User: The target is a bacterial Roadblock/LC7 family protein: MSLDKGLQKVMSEVPGCIACGYVDMVSGMNLGVKTVESHPAEVIELVAAATAEMFQGQTISMIERLFKKARGVKDDGSHFINEIIFTSGNLIHVMLRGKKHTEHALVVVCPTSTNLGMALSKARLVLESVENSL

The starting binder is a nanobody, numbered sequentially along its chain: QVQLQESGGGLVQPGGSLRLSCAASGFTFSKFNMYWVRQAPEKGLEWVSTIYAKDGSTYYKDSVKGRFTVSRDNAKNTLYLQMNSLKPEDAAQYYCAAFLRSNGIRNGYRGQGTQVTVSS

Predicted complex (target, then binder):
């Protein structure tokens, strides 16, 4: 199964999904994107870069280092944030760190009319399929 | 200073093959994921392939999967891209890239690139 087909499955299984993307958080680049409507490529790439910064940008990385130092834990490269959920305008954003590939994130966008609990539950379930499509 | 130098580009016919190389210096090559990206005229950068430092696993953009193979030689600090069954849509300037963290800041590095041209 290709990543394109994996993202098609996200679009069909997550209720109200109007866009999804699969992001390499080290580079801030999209590895794949699906949308219901066309969007400027520049906007899509900015969302990918923003996702990487939210999960493991400068501020979060500083907090991770300080927490690990305070607990006497060696920095093993692990990260605190596994999921980010927020609303902006009329949209819900669900961002899930990969379980198999922890340097990847699945990004799902739905209208605010979507049931958040259902969208989150379905996104978590389909994440494995997306990771396995690599 | 981080330096990346791509080579191996050229002109090929559709269906032909090329092998790109990327010589790296100025950082501990074996510790960092390495990336191939490409740019066609008047288009943005497009991700092509990734090879992970930790386990050597590889990933490819769907349109090149099965045709391209990324590899690395950590003893030689060199990244490779074997490109088979080349198509006109593969024509682009190809860059290798690395992303290094310094004080929590992600810095992207790439070389000058090497041109791949596929004539019909």
């Amino acid at each position: 199964m290709s990543l394109d087909k994996g993202l098609q499955k996200v679009m069909s299984e997550v209720p109200g999904c109007i866009a999804c993307g699969y992001v390499d958080m080290v580079s801030g680049m999209n590895l794949g994107v699906k949308t219901v409507e066309s969007h400027p490529a520049e906007v899509i790439e900015l969302v990918a870069a923003a996702t990487a910064e939210m999960f493991q940008g400068q501020t979060i990385s500083m907090i991770e280092r300080l927490f690990k130092k305070a607990r006497g834990v060696k920095d093993d490269g692990s990260h605190f944030i596994n999921e980010i959920i927020f609303t902006s305008g009329n949209l819900i954003h669900v961002m899930l760190r990969g379980k198999k590939h922890t340097e990847h994130a699945l990004v799902v966008v739905c209208p605010t009319s979507t049931n958040l609990g259902m969208a989150l539950s379905k996104a978590r379930l389909v994440l494995e399929s997306v990771e396995n499509s690599l | 200073q981080v330096q990346l130098q791509e080579s191996g580009g050229g002109l090929v016919q559709p269906g032909g093959s090329l092998r790109l190389s990327c010589a790296a210096s100025g950082f501990t090559f074996s510790k960092f994921n390495m990336y191939w990206v490409r740019q066609a005229p008047e288009k943005g950068l497009e991700w092509v392939s990734t090879i992970y430092a930790k386990d050597g696993s590889t990933y490819y953009k769907d349109s090149v999967k099965g045709r391209f193979t990324v590899s690395r030689d950590n003893a030689k600090n060199t990244l490779y891209l074997q490109m088979n069954s080349l198509k006109p849509e593969d024509a682009a300037q190809y860059y290798c890239a690395a992303f290094l963290r310094s004080n929590g800041i992600r810095n992207g590095y790439r070389g000058q690139g090497t041109q791949v041209t596929v004539s019909s």

The structures and effects discussed here are computed predictions that no measurement has verified.

The first step is G108S, at a CDR3 glycine with no steady target contact. In which direction, if any, does predicted binding change?

Model: There is no real change in the prediction. Serine makes no lasting contact either, which probably explains the tolerance. The starting design remains the parent sequence, the best so far and the basis for each comparison.

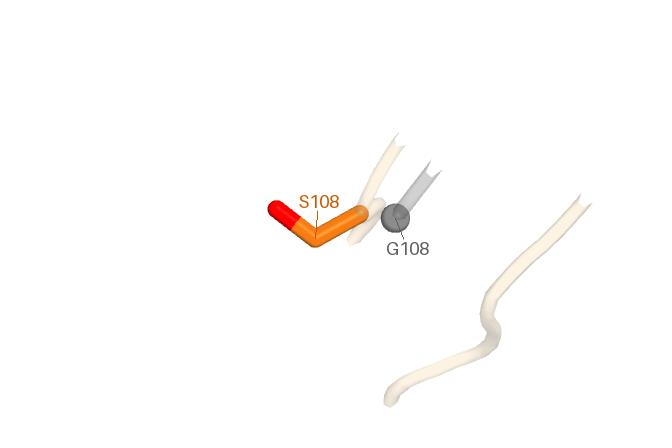
G108S has no target residue near enough to draw; close-ups show the old side chain in gray, the new one in orange and target residues in blue. These views use one predicted model apiece and draw its polar contacts as dashes; some don't hold up in repeat predictions, and the text doesn't count them.

User: In CDR2, Y59 hydrogen-bonds to target H101 and rests against both H101 and L134. Does Y59R leave affinity intact?

Model: No, predicted affinity drops sharply. Arginine keeps the hydrogen bond and the contact with target L134, but stops packing against H101. Elsewhere, binder N33 loses its hydrogen bond to target E103, while binder R106 gains one to the target's V26 backbone. A flexible, charged side chain may be a poor match for this partly nonpolar patch.

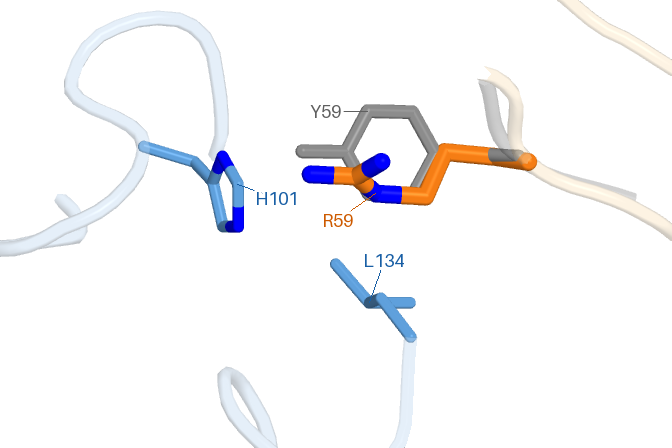
Y59R is shown with target H101 and L134.

User: N107 in CDR3 has no stable partner on the target. Does N107R show enhanced affinity over the parent sequence?

Model: No, modelled affinity is comparable, and the mutation is not kept. Despite its reach, arginine finds no partner either, so its charge apparently adds little.

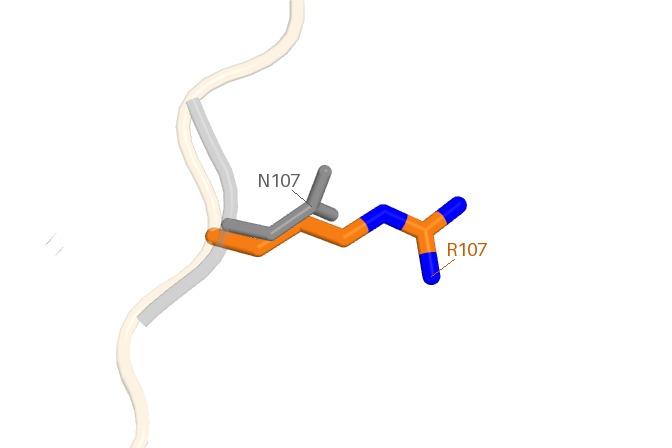
N107R is shown with no target residue close enough to draw.

User: R106 in CDR3 lies against target S27, hydrogen-bonds to its backbone and forms a salt bridge with target E53. Tell me if R106N compromises binding.

Model: Yes, predicted binding is compromised. Asparagine replaces those contacts with a hydrogen bond to the target's V26 backbone, and binder R101 loses its bond to the target's Q56 backbone. The shorter, neutral side chain probably cannot cover the surface that arginine does.

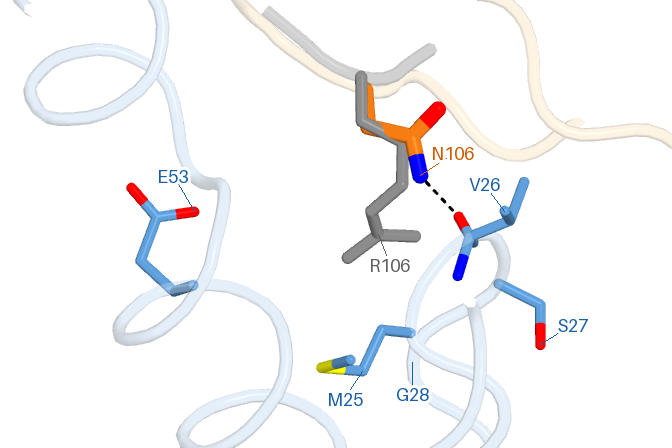
R106N is shown with target V26, S27 and E53.

User: What would you expect Y59L to do to binding strength, given the tyrosine's contacts with target H101 and L134?

Model: Probably strengthen it, so this variant becomes the parent sequence. Leucine sits against target L134 and gives up the hydrogen bond to H101. Two leucines make a reasonable hydrophobic pair, but the contacts alone do not explain the gain.

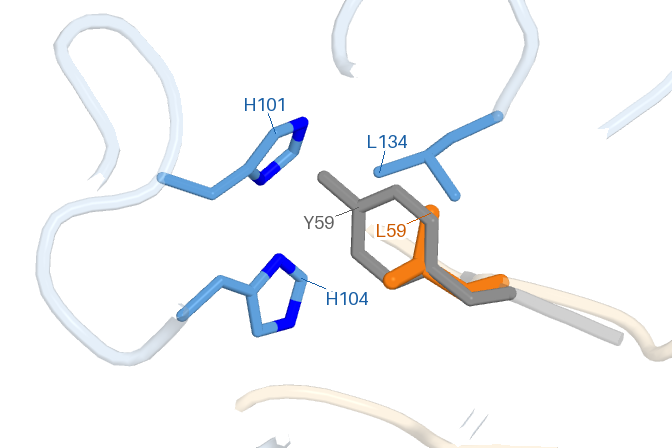
Y59L is shown with target H101, H104 and L134.

User: This step pairs Y52R with S57R in CDR2. Y52 hydrogen-bonds to target H104, while S57 has no steady contact. Which way does binding move, if at all?

Model: Upward: predicted binding improves, and both mutations join the parent sequence. R52 forms a salt bridge with target E103, and R57 leans on target H101, though near the like charge of target K100. Binder L59 loosens its contact with target L134. The new charge pair and packing may outweigh those costs, but neither mutation can be credited alone.

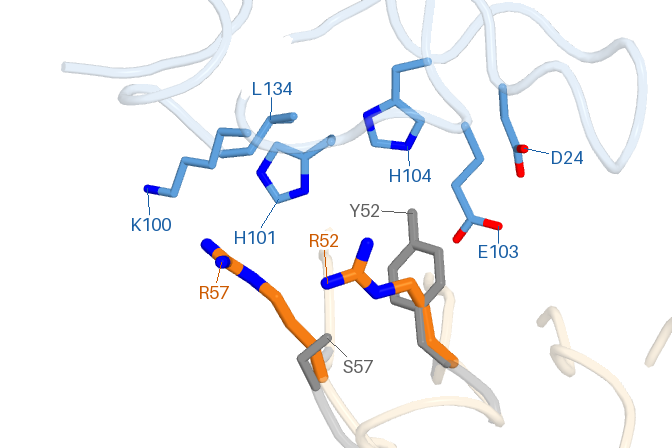
Y52R and S57R are shown with target K100, H101, E103 and H104.

User: Y35 in CDR1 hydrogen-bonds to target D24 and nestles against D24, S27 and M29. Binder R106 contacts target S27 and E53. Does Y35L with R106S leave affinity intact?

Model: No, predicted affinity falls steeply. The binder cannot be placed reliably, so its new contacts are unknown. Losing the tyrosine's ring and hydroxyl along with the arginine's charge plausibly removes too much support around target S27.

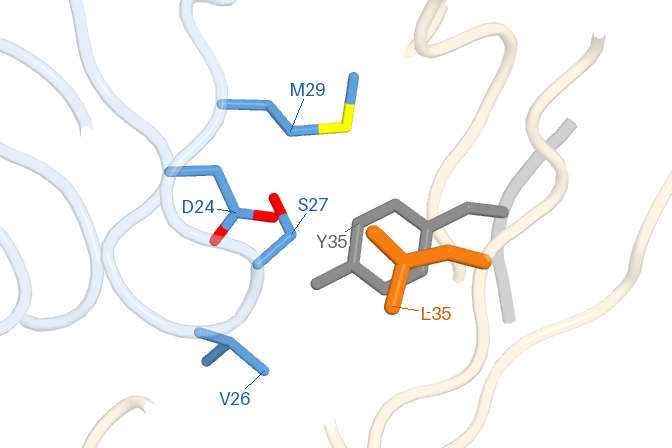
Y35L is shown with target D24, V26, S27 and M29.

User: S102 in CDR3 makes no consistent target contact. Does S102V enhance affinity over the parent sequence?

Model: No, computed affinity is comparable, and serine stays. Valine does not engage the target either, and a hydrophobic group presumably offers little without a surface to bury against.

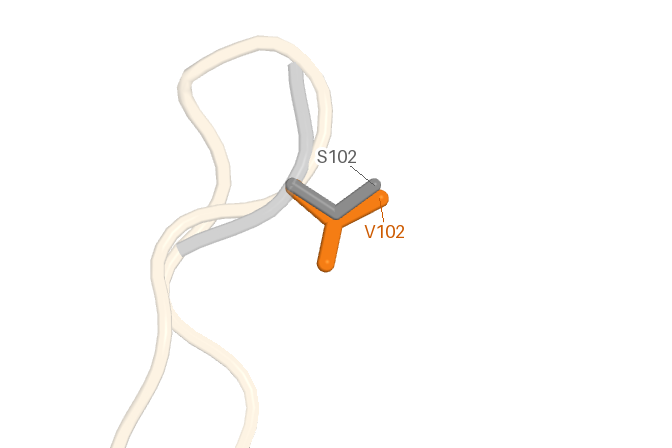
S102V is shown with no target residue within drawing distance.

User: Binder R57 lies against target H101 near K100, and F99 in CDR3 covers target V26, S27 and M29. Tell me if R57Q with F99Y compromises binding.

Model: No, predicted binding is intact, though no better, so the parent sequence stands. Q57 only grazes target H101, Y99 keeps target V26 and S27 but loses M29, and binder R101 gains a hydrogen bond to target S61. Retaining a six-membered aromatic ring at 99 may preserve enough of the fit.

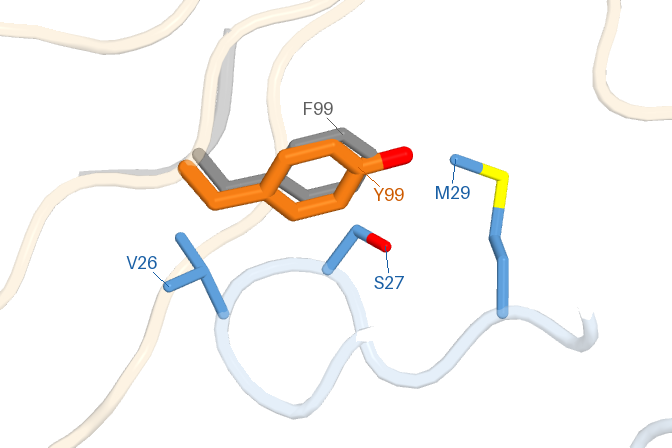
F99Y is shown with target V26, S27 and M29.

User: What would you expect from F99I with G104A? F99 rests on target V26, S27 and M29, and G104, also in CDR3, just brushes target Q58.

Model: Probably much weaker binding. No dependable bound arrangement emerges. Branched isoleucine may fit badly where a flat ring sits, or alanine may restrict a loop shape that glycine allows; this step cannot separate the two.

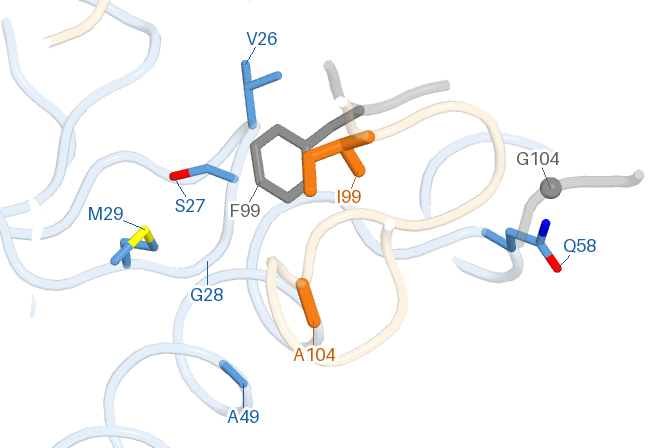
F99I and G104A are shown with target V26, S27, M29 and Q58.

User: Y35V with R106L replaces the tyrosine on target D24, S27 and M29 and the arginine on target S27 and E53. Indicate the direction of any change in binding.

Model: Downward: predicted binding deteriorates greatly, and the binder's position is too uncertain to assign contacts. Valine cannot reproduce the hydrogen bond to target D24, nor leucine the salt bridge to E53, so hydrophobicity alone seems insufficient here.

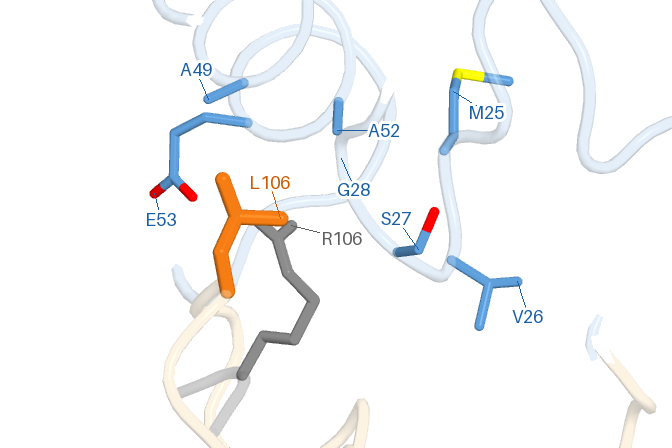
R106L is shown with target V26, S27 and E53.

User: Does G104S with R106L leave affinity intact? The glycine skims target Q58, and the arginine again starts against target S27 and E53.

Model: No, modelled affinity drops. S104 settles against target Q58 and hydrogen-bonds to target R65, but L106 makes only glancing contact with target V26. Losing the arginine is the likelier cause, since R106N alone also does harm, although serine could contribute.

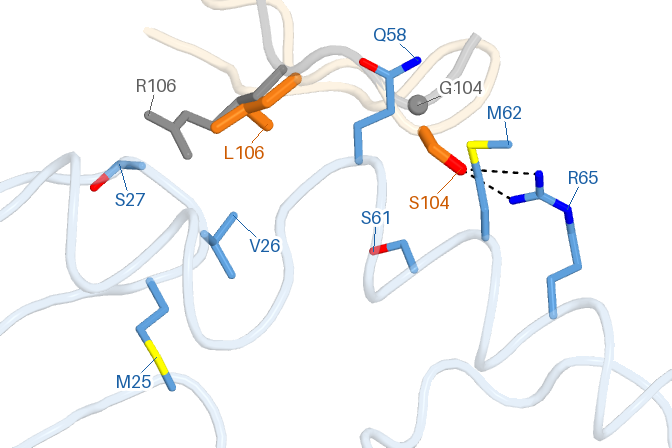
G104S and R106L are shown with target V26, S27, Q58 and R65.

User: Binder Y35 and F99 both touch target S27 and M29, with Y35 also bonding to D24 and F99 reaching V26. Does Y35F with F99V show enhanced affinity?

Model: No, predicted affinity is severely diminished, with no trustworthy placement of the binder. Phenylalanine lacks the hydroxyl that bonds to target D24, and valine offers much less surface than a ring. Either loss, or both, could undermine this shared patch.

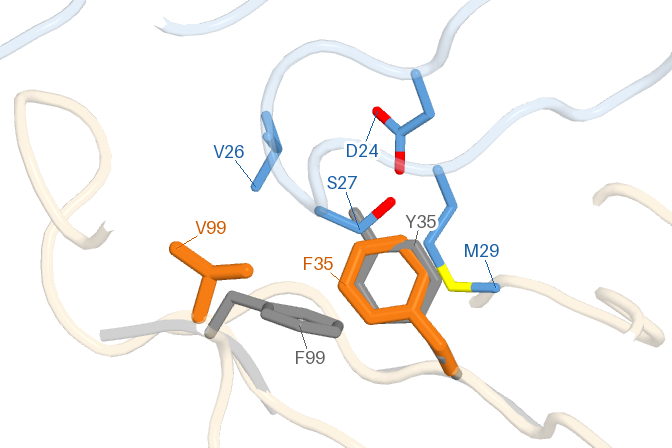
Y35F and F99V are shown with target D24, V26, S27 and M29.

User: Binder R57 leans on target H101 near K100, while binder L59 only grazes target H101, H104 and L134. Tell me if R57A with L59Y compromises binding.

Model: No, binding is predicted to hold about level, and the parent sequence is unchanged. A57 has no steady contact, while Y59 presses against target H101, H104 and L134 and hydrogen-bonds to H101. Gains at one position may offset losses at the other.

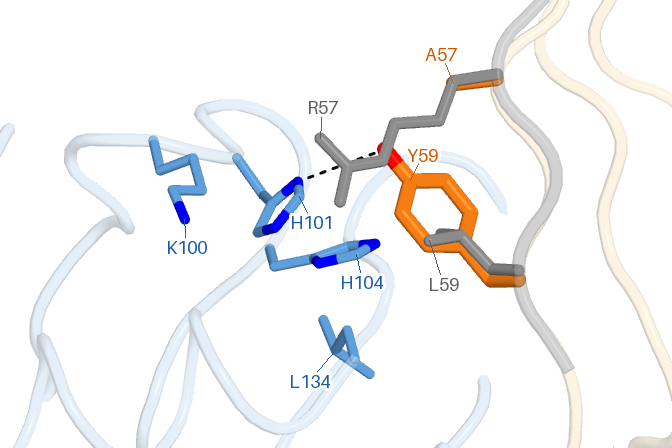
R57A and L59Y are shown with target K100, H101, H104 and L134.

User: What would you expect R57S with F99H to do? The arginine sits by target H101 and K100, and the phenylalanine on target V26, S27 and M29.

Model: Probably weaken binding considerably. S57 makes no lasting contact, H99 keeps target V26 and S27 without M29, and binder N33 loses its bond to target E103. The tolerated tyrosine at 99 also loses M29, so histidine's smaller, more polar ring is a better suspect than that contact alone. A contribution from R57S remains possible.

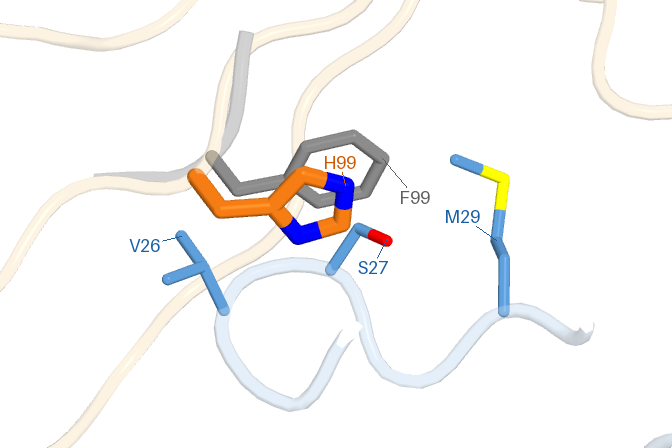
F99H is shown with target V26, S27 and M29.

User: This step combines L59Y with L100Q. L59 lightly touches target H101, H104 and L134, and L100 in CDR3 has no stable contact. Which way, if any, does binding change?

Model: Upward: computed binding improves, and both mutations enter the parent sequence. Y59 fits against those same residues and hydrogen-bonds to target H101, while Q100 just brushes target V26. Binder R101 now rests on target V26 and bonds to the M25 and V26 backbone instead of Q56, and binder R106 loses its salt bridge to target E53. Glutamine may help by reshaping CDR3, but its effect is not isolated from the tyrosine's.

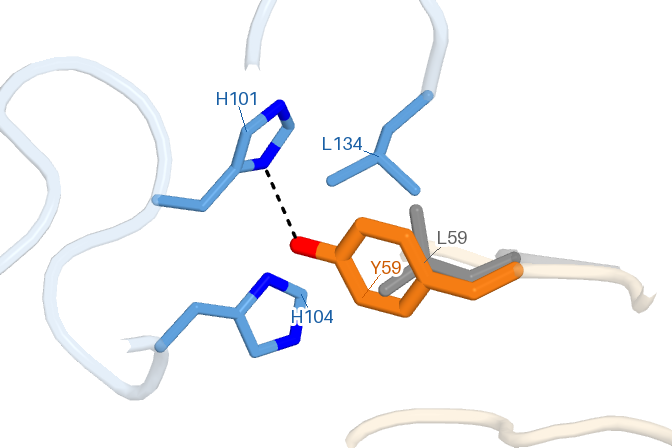
L59Y is shown with target H101, H104 and L134.

User: Does Y35R with Y59Q leave affinity intact? Y35 engages target D24, S27 and M29, and Y59 engages target H101, H104 and L134.

Model: No, predicted affinity drops drastically, and the modelled complex is too uncertain to interpret. Arginine could in principle pair with target D24, but removing rings from both patches probably costs too much packing.

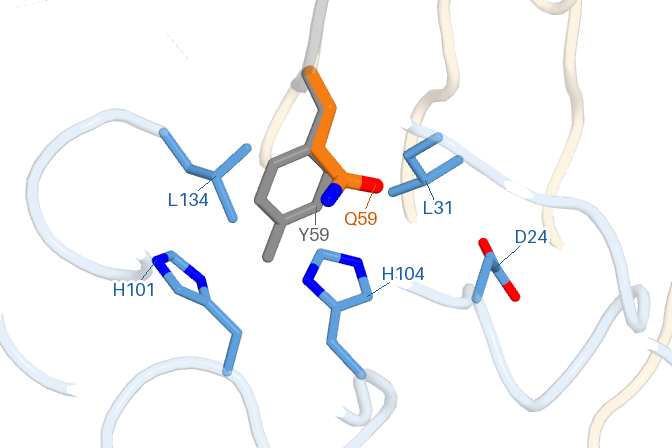
Y59Q is shown with target H101, H104 and L134, with the variant overlaid on the parent sequence's pose.

User: Binder R57 lies near the like charge of target K100, and N103 in CDR3 touches and hydrogen-bonds to target R65. Does R57S with N103G enhance affinity over the parent sequence?

Model: No, expected affinity is comparable, so neither is kept. S57 has no steady partner, and G103 only skims target Q58 and S61. Relief of charge repulsion may balance the lost bond, or both interactions may matter little.

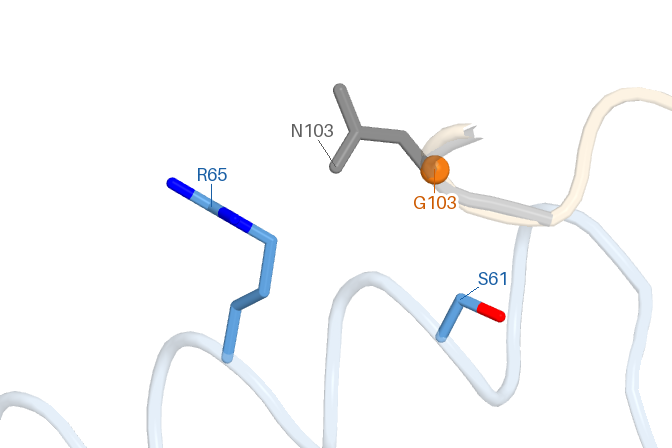
N103G is shown with target S61 and R65.

User: Which design is best overall, and what does this target want from a binder?

Model: The best carries Y52R, S57R and L100Q, with position 59 back at tyrosine: QVQLQESGGGLVQPGGSLRLSCAASGFTFSKFNMYWVRQAPEKGLEWVSTIRAKDGRTYYKDSVKGRFTVSRDNAKNTLYLQMNSLKPEDAAQYYCAAFQRSNGIRNGYRGQGTQVTVSS

It is predicted to bind far better than the starting design, with a confidently modelled interface.

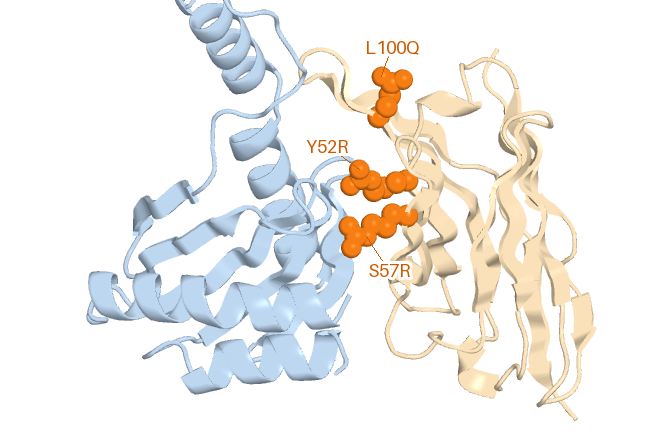
The final complex shows the target in pale blue, the binder in pale orange and the side chains that differ from the start as orange spheres.

The predictions favor aromatic packing over the target's D24 to M29 stretch: tyrosine at binder position 35, bonding to D24, and phenylalanine or perhaps tyrosine at 99. They also favor arginine at 106 against target S27, with binder R101 bonding to the nearby target backbone and pairing with E53.

At the target's H101 and L134 patch, binder position 59 does well with tyrosine or leucine, depending on its neighbors. Arginines at 52 and 57 help as a pair, although 57 appears replaceable and the R52 salt bridge is absent from the final model. Binder N33, V37, W47, D62, K65 and I105 also make contacts, but no step tests them.

The predictions argue against arginine at 59 and against shortening R106. They also disfavor replacing Y35 or putting isoleucine, valine or histidine at 99, though that evidence comes only from paired mutations. The substitutions at 102, 107 and 108, which make no steady target contact, bring no predicted benefit.